# Shaping a nanobody against an rRNA methyltransferase

Our target is ribosomal RNA large subunit methyltransferase E from Syntrophobacter fumaroxidans. The site is largely helical, with neighbouring loops, and mixes aromatic, small nonpolar and charged side chains.

The target sequence: MSYTVRDHYFHKAKKEHYLARAVYKLQEIQDRYKILKPGNRVLDLGAAPGSWMQFAREIVGPSGLVVGVDLKGVEHRFPEGVVVLQGDVTDPELARSLSVEHGPFDVVLSDMAPSTSGIRVADSARSALLFESALEMARSALRPGGHFVAKLFQGAEFHVLLQAVKRDFEWVKVTKPDASRKQSKEIYVIGMRLRKS

The starting nanobody: QVQLQESGGGLVQAGGSLRLSCAASGTRVSIDPTGWYRQAPGKEREFVAAIYFFDKTEYADSVKGRFTISRDNAKNTVYLQMNSLKPEDTAVYYCAVGHYRPRSQSHELYWGQGTQVTVSS

This is the structural model for those sequences.
Amino acid sequence: MSYTVRDHYFHKAKKEHYLARAVYKLQEIQDRYKILKPGNRVLDLGAAPGSWMQFAREIVGPSGLVVGVDLKGVEHRFPEGVVVLQGDVTDPELARSLSVEHGPFDVVLSDMAPSTSGIRVADSARSALLFESALEMARSALRPGGHFVAKLFQGAEFHVLLQAVKRDFEWVKVTKPDASRKQSKEIYVIGMRLRKS
Amino acid sequence: QVQLQESGGGLVQAGGSLRLSCAASGTRVSIDPTGWYRQAPGKEREFVAAIYFFDKTEYADSVKGRFTISRDNAKNTVYLQMNSLKPEDTAVYYCAVGHYRPRSQSHELYWGQGTQVTVSS
Repeated sequence: MSYTVRDHYFHKAKKEHYLARAVYKLQEIQDRYKILKPGNRVLDLGAAPGSWMQFAREIVGPSGLVVGVDLKGVEHRFPEGVVVLQGDVTDPELARSLSVEHGPFDVVLSDMAPSTSGIRVADSARSALLFESALEMARSALRPGGHFVAKLFQGAEFHVLLQAVKRDFEWVKVTKPDASRKQSKEIYVIGMRLRKS
Repeated sequence: QVQLQESGGGLVQAGGSLRLSCAASGTRVSIDPTGWYRQAPGKEREFVAAIYFFDKTEYADSVKGRFTISRDNAKNTVYLQMNSLKPEDTAVYYCAVGHYRPRSQSHELYWGQGTQVTVSS
């Protein structure tokens, strides 16, 4: 293969990789833990630009449902079985309406992160608030036996939040996908099988 | 292990059409960049077309309007529809995928064995 052909392909793939990095993280989680299954009803929190919704839709298929929620709009056009909502995931009324209109869900996903300020303590605290909102959404929207996956920036809040997930779910895993940037403090907390209340 | 198998090549008259297929395994064509390159005798391999995540496509100027790349995610297969073929399109056509390796955080380029397309005048 000539160097020129390889340079063109590598350069273009590298640019598109930045746009799709989030999907490779979910693919790793799915490959390891099989969180998503055909026919599942999935809630994706912080869904814009829609890469996790597209991947989830591929796995759950036409008999499943993917509902994405973000403060921003999602411009990508999806096949049938995908619902895009604009809303604030911290709003308790949104949690109730999602449960009533589209629930119960088999899986709740969150890749929510704050806009990076560059101040690690502030970013960790904001990440913890988003994680708490995602966990509260999962408590209200998941069926018993359903699964939860959420991003969290490592910080002082980790142990308290991990214990909260352990109270709610039968199995809990923590992972950092290989696709995550090495310098990133992000991890993913995976709660499997929501306990009956 | 990534494997790519091309088919659909052959001999065709100028102005005719052919459809190439690339069946993939060990990679997801719905996610990893996949495309077609070609190589005529005595020339360097050149880009023809690619399809990316979110169905974004790219074409070499020499084939725009005549060639269409598409995929069937359920069959994990990428297609190249070639219309209005010209003798200058004669080449071995190779399927390629940029398979993402999470540990290196980079795409590795994999090739099929190639399929001959010959356009007679």

Every structure and binding effect here, however plausible, is a prediction rather than a measurement. Each round mutates the running best and is compared with it. Mutations are always in the binder, and fall in its recognition loops, CDR1 to CDR3.

## CDR3 and its neighbouring loops

We begin with T34->V/Y100->F/H107->S, which ranks far lower. In the starting CDR3, Y100 and H107 both rest against target Y24, while T34 in CDR1 has no steady partner. The variant cannot be placed reliably, so we cannot tell which change hurts.

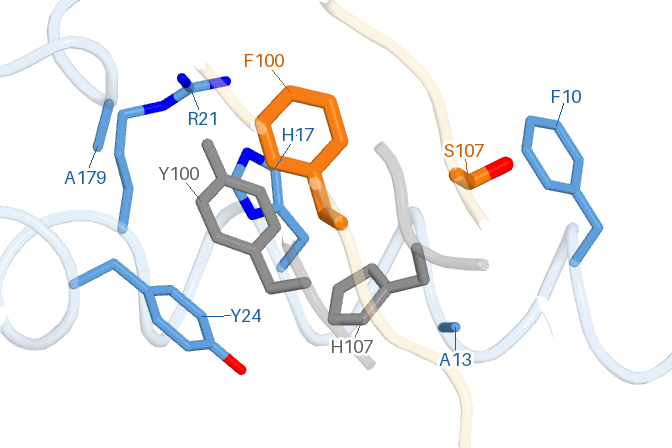
Y100->F/H107->S overlaid on the earlier pose near target H17, Y24 and A179, with old side chains gray, new ones orange and target residues blue. Only one of the repeated predictions is pictured each time, with dashes for its possible hydrogen bonds; a bond that most other predictions lack is treated as absent in the text.

R28->L/V97->S/G98->D ranks lower. R28 in CDR1 hydrogen-bonds to target Q27 and forms a salt bridge with target D31; leucine can do neither. The CDR3 mutations add polarity where there is no steady contact. With the new pose uncertain, either loop could be responsible.

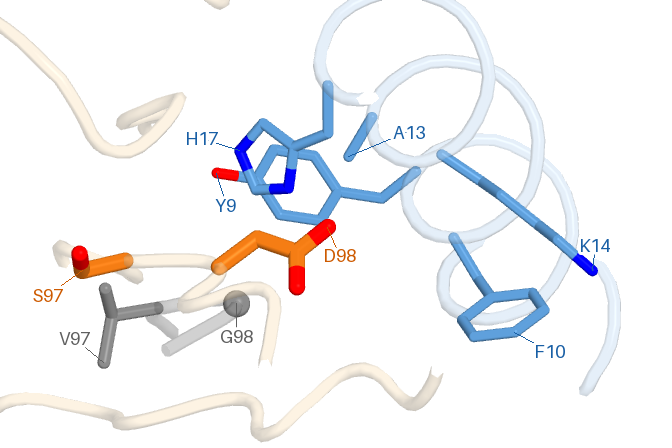
G98->D/V97->S near target Y9, F10 and A13.

S30->K/Q105->Y/H107->S also ranks lower. S30 in CDR1 hydrogen-bonds to target E58, and Q105 in CDR3 to the backbone of target D178 and S180. Larger replacements may spoil that geometry, though we have no dependable structure to check.

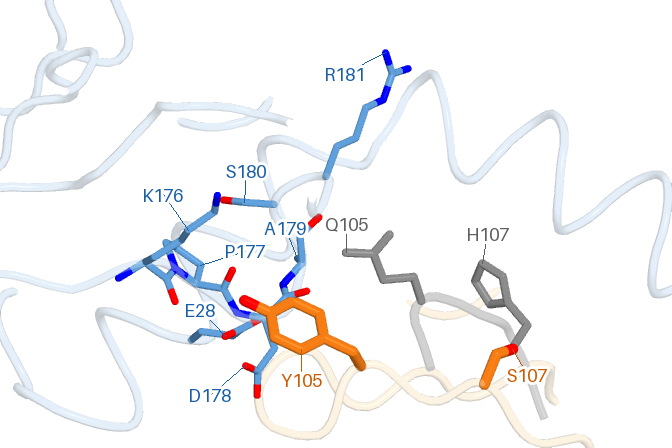
Q105->Y/H107->S on the earlier pose, near target D178, A179 and S180.

With P33->L/F54->Y/L109->T, the design ranks far lower. F54 in CDR2 nestles against target G50, S51, Q54 and H76, where an added hydroxyl might fit poorly. But CDR1 also loses a rigid proline, and CDR3 a leucine lying against target Y9. No clear pose emerges to separate these effects.

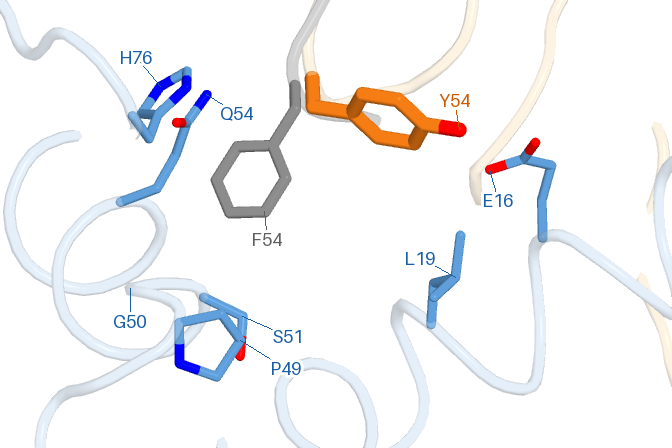
F54->Y on the earlier pose, beside target G50, S51, Q54 and H76.

G98->L/R101->N/L109->P, all in CDR3, ranks about level. Proline gives up L109's contact with target Y9, while the new L98 picks up that same ring, so loss and gain may cancel. Position 101 has no steady partner either way. We keep the starting design.

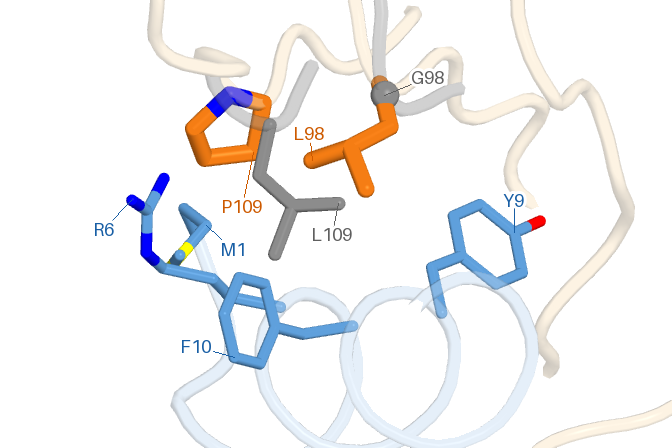
L109->P/G98->L beside target Y9 and F10.

## CDR2 and CDR1 against the helices

Next comes K56->S/E58->D/L109->P, ranking far lower. In CDR2, K56 forms a salt bridge with target E16, and binder E58 lies against target K12. The variant's placement is unclear. Since P109 also appears in the level-ranking variant, shortening the CDR2 side chains seems the likelier cost.

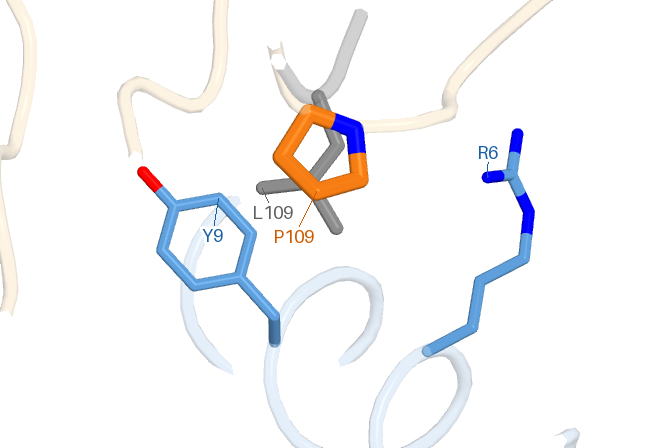
L109->P on the earlier pose, near target R6 and Y9.

F53->Y/P102->V ranks far lower too. F53 in CDR2 sits against target V23, S51 and Q54, and P102 in CDR3 against target E28 and D178. Burying a hydroxyl or loosening CDR3 could each be costly, but the model settles on no arrangement.

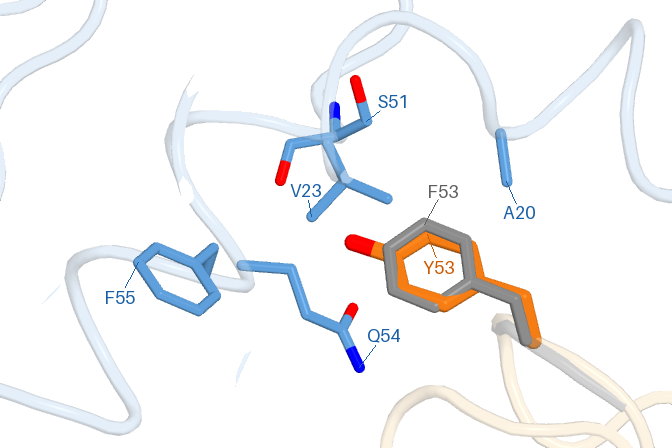
F53->Y on the earlier pose, facing target V23, S51 and Q54.

For P33->D/T34->V/F53->M, the ranking is again much lower. A flexible chain replaces the flat ring of F53, and a charge replaces P33, which grazes target A13 and Y24. Both plausibly disturb nonpolar packing, although the new contacts are unknown.

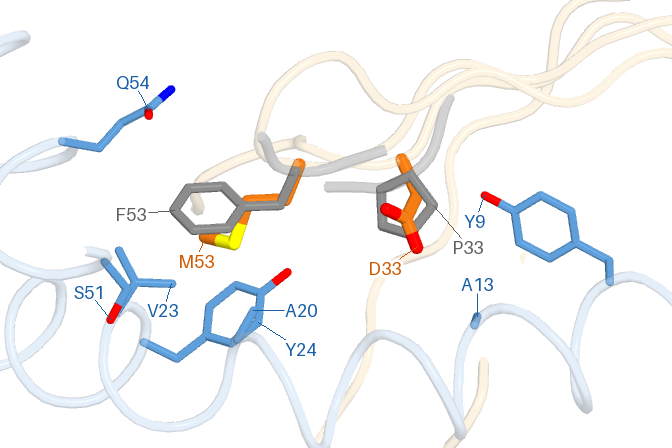
F53->M/P33->D on the earlier pose, near target A13, V23 and Y24.

F53->W/Y100->K ranks far lower. Tryptophan may be too large for the space beside target V23, and lysine removes an aromatic face from target Y24 and A179. Without a trustworthy pose, both remain suspects.

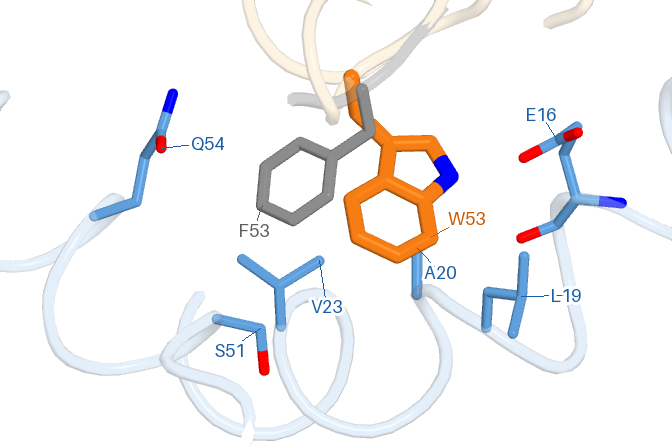
F53->W on the earlier pose, among target L19, A20 and V23.

I31->F/D32->W/L109->K ranks much lower as well. In CDR1, I31 fits against target V23, Y24 and F55, and D32 hydrogen-bonds to that Y24. Large rings could crowd this patch, while lysine puts a charge near target Y9. The resulting complex is unresolved.

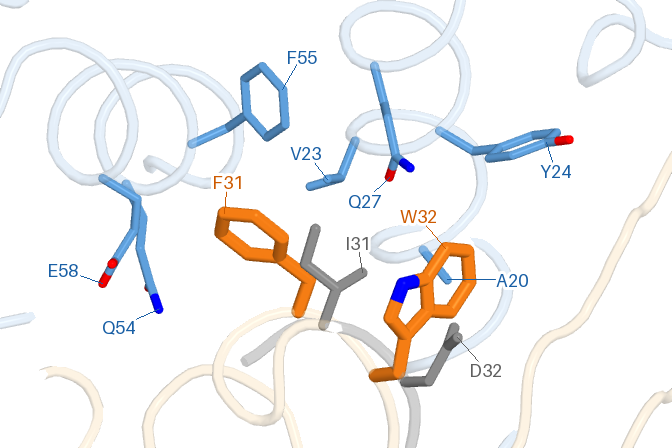
I31->F/D32->W beside target V23, Y24 and F55.

R28->Q/T34->R/F53->E lands far lower in the ranking. It removes the charge that pairs with target D31, adds a bulky arginine to CDR1, and puts a carboxylate where F53 meets target V23. Stripping water from that charge would probably be expensive, but no reliable structure confirms it.

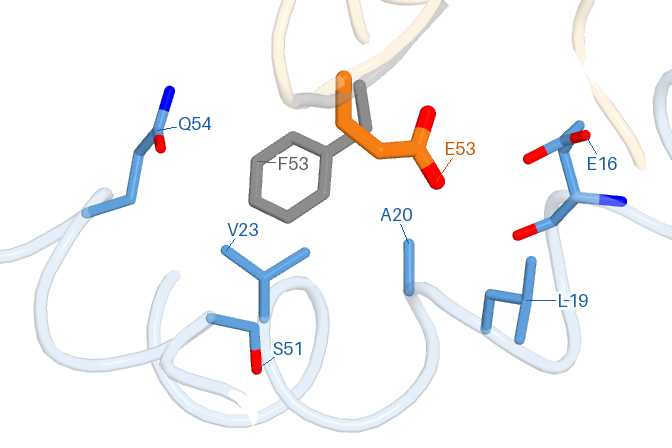
F53->E on the earlier pose, near target E16, V23 and S51.

## Along the target helix from Y9 to H17

G98->L/S106->K/H107->S ranks far higher. Where glycine makes no steady contact, L98 meets target F10 and A13. S107 trades histidine's contact with target Y24 for a hydrogen bond to target H17, which K106 only brushes. Elsewhere, I31 gains target A20 and S30 a backbone hydrogen bond to target Q54, while R28 and K56 lose their salt bridges to target D31 and E16.

Leucine plausibly fills a nonpolar gap. Yet we have seen L98 and S107 in separate variants that bring no gain, so context seems to matter. All three mutations enter the running best.

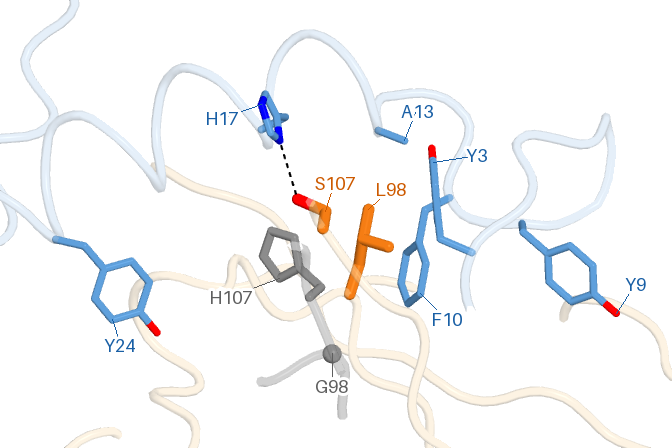
H107->S/G98->L with target F10, A13, H17 and Y24.

On that background, S30->K/D32->I/L98->E ranks far lower. Isoleucine cannot keep D32's hydrogen bond to target Y24, glutamate brings charge to target F10 and A13, and lysine may be too long for S30's place by target E58. These are inferences, since the variant docks ambiguously.

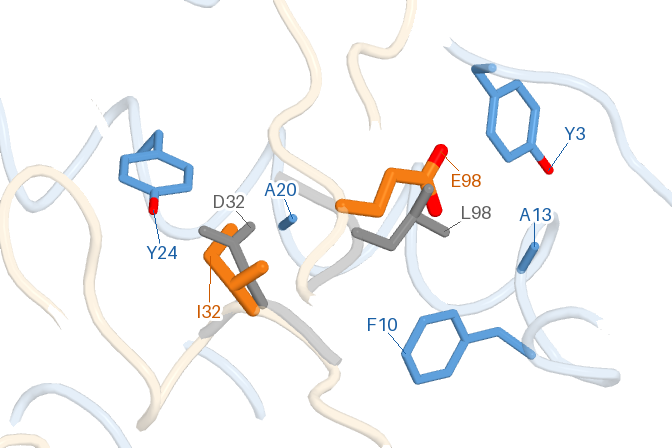
L98->E/D32->I on the earlier pose, near target F10, A13 and Y24.

G35->L/Y100->F ranks higher. G35 in CDR1 only skims target F10, whereas leucine reaches target Y9. Framework Y37 shifts from that ring to target V5 and hydrogen-bonds to target D7. F100 loses tyrosine's hydrogen bond to the backbone of target A179 but stays against target H17, A20, R21 and Y24. Added packing may outweigh the lost bond, and we carry both mutations forward.

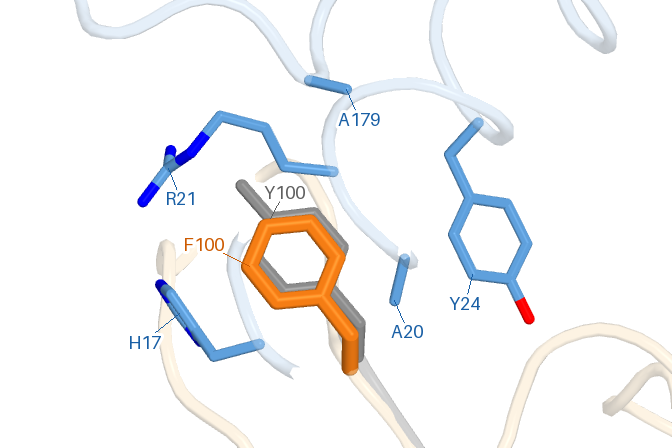
Y100->F among target H17, A20, R21, Y24 and A179.

## Around target Y24 and its flanks

T27->V/D32->L/F54->L ranks far lower. L32 loses the hydrogen bond to target Y24 and hardly reaches it, and V27 gives up threonine's faint contact there. L54 stays in its pocket, gaining target F78 but losing target L19, S51 and a backbone hydrogen bond to target Q54. I31 and F100 both leave target A20, suggesting a looser fit across the centre.

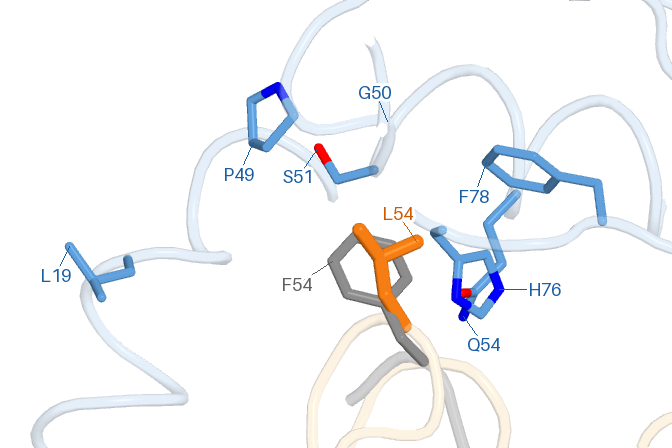
F54->L among target P49, G50, Q54, H76 and F78.

With L35->E/L98->F/H99->F, the design ranks much lower. In the running best, L35 lies against target Y9, L98 against target A13 and K14, and H99 grazes target Y24. Charge in CDR1 or extra bulk in CDR3 could disrupt this fit; the predicted complex is too uncertain to say.

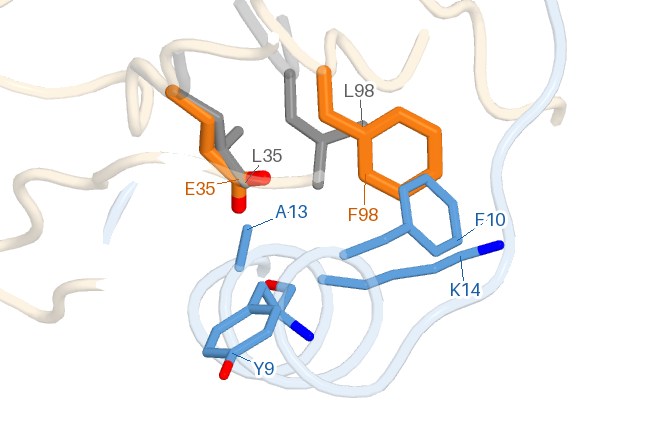
L98->F/L35->E on the earlier pose, near target Y9, A13 and K14.

R28->W/S30->N/Y59->K ranks higher. R28, by now bonded to target Q27 and E58, gives way to a tryptophan lying against target Y24. N30 keeps serine's hydrogen bond to target E58, though not the backbone bond to target Q54. Framework R71 gains a salt bridge to target E58, perhaps making up for the lost arginine. K59 in CDR2 has no steady partner, like the tyrosine before it, so contacts do not explain its role. We keep all three.

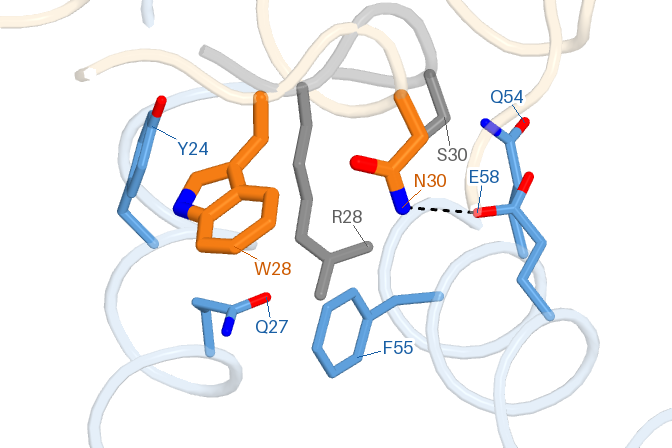
R28->W/S30->N beside target Y24, Q27 and E58.

## The whole interface

That design is the overall best, ranking far higher than the start. It carries R28->W/S30->N/G35->L/Y59->K/G98->L/Y100->F/S106->K/H107->S, and its interface is confidently predicted.

Its sequence: QVQLQESGGGLVQAGGSLRLSCAASGTWVNIDPTLWYRQAPGKEREFVAAIYFFDKTEKADSVKGRFTISRDNAKNTVYLQMNSLKPEDTAVYYCAVLHFRPRSQKSELYWGQGTQVTVSS

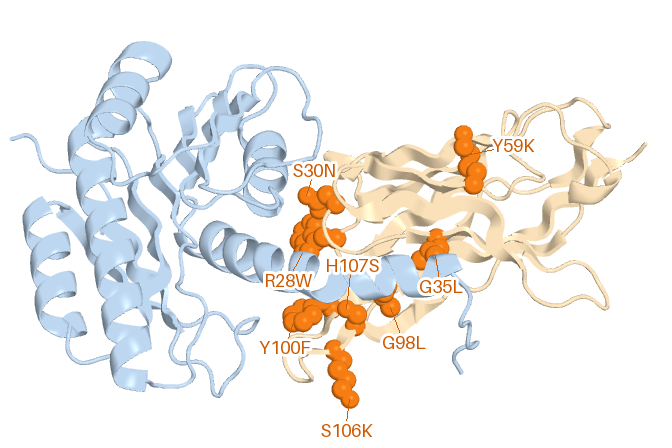
The whole final complex, with the target pale blue, the binder pale orange and side chains that differ from the start as orange spheres.

So what does this target want? Our mutations come in groups, so individual preferences are inferred. The predictions favor surrounding target Y24 with nonpolar side chains, namely binder W28, I31 and F100, while D32 and H99 supply hydrogen bonds. They favor leucines at binder positions 35 and 98, against target Y9, A13 and K14. In CDR2, they favor keeping phenylalanine at 53, against target L19, A20 and V23, and at 54, between target P49, G50 and H76.

Around that core, the favored contacts are polar: binder N30 and R71 with target E58, and binder Q105 and S107 with target H17. The predictions argue against acidic residues at binder positions 35, 53 and 98, hydrophobic replacements for D32, and even conservative substitutes for the CDR2 phenylalanines.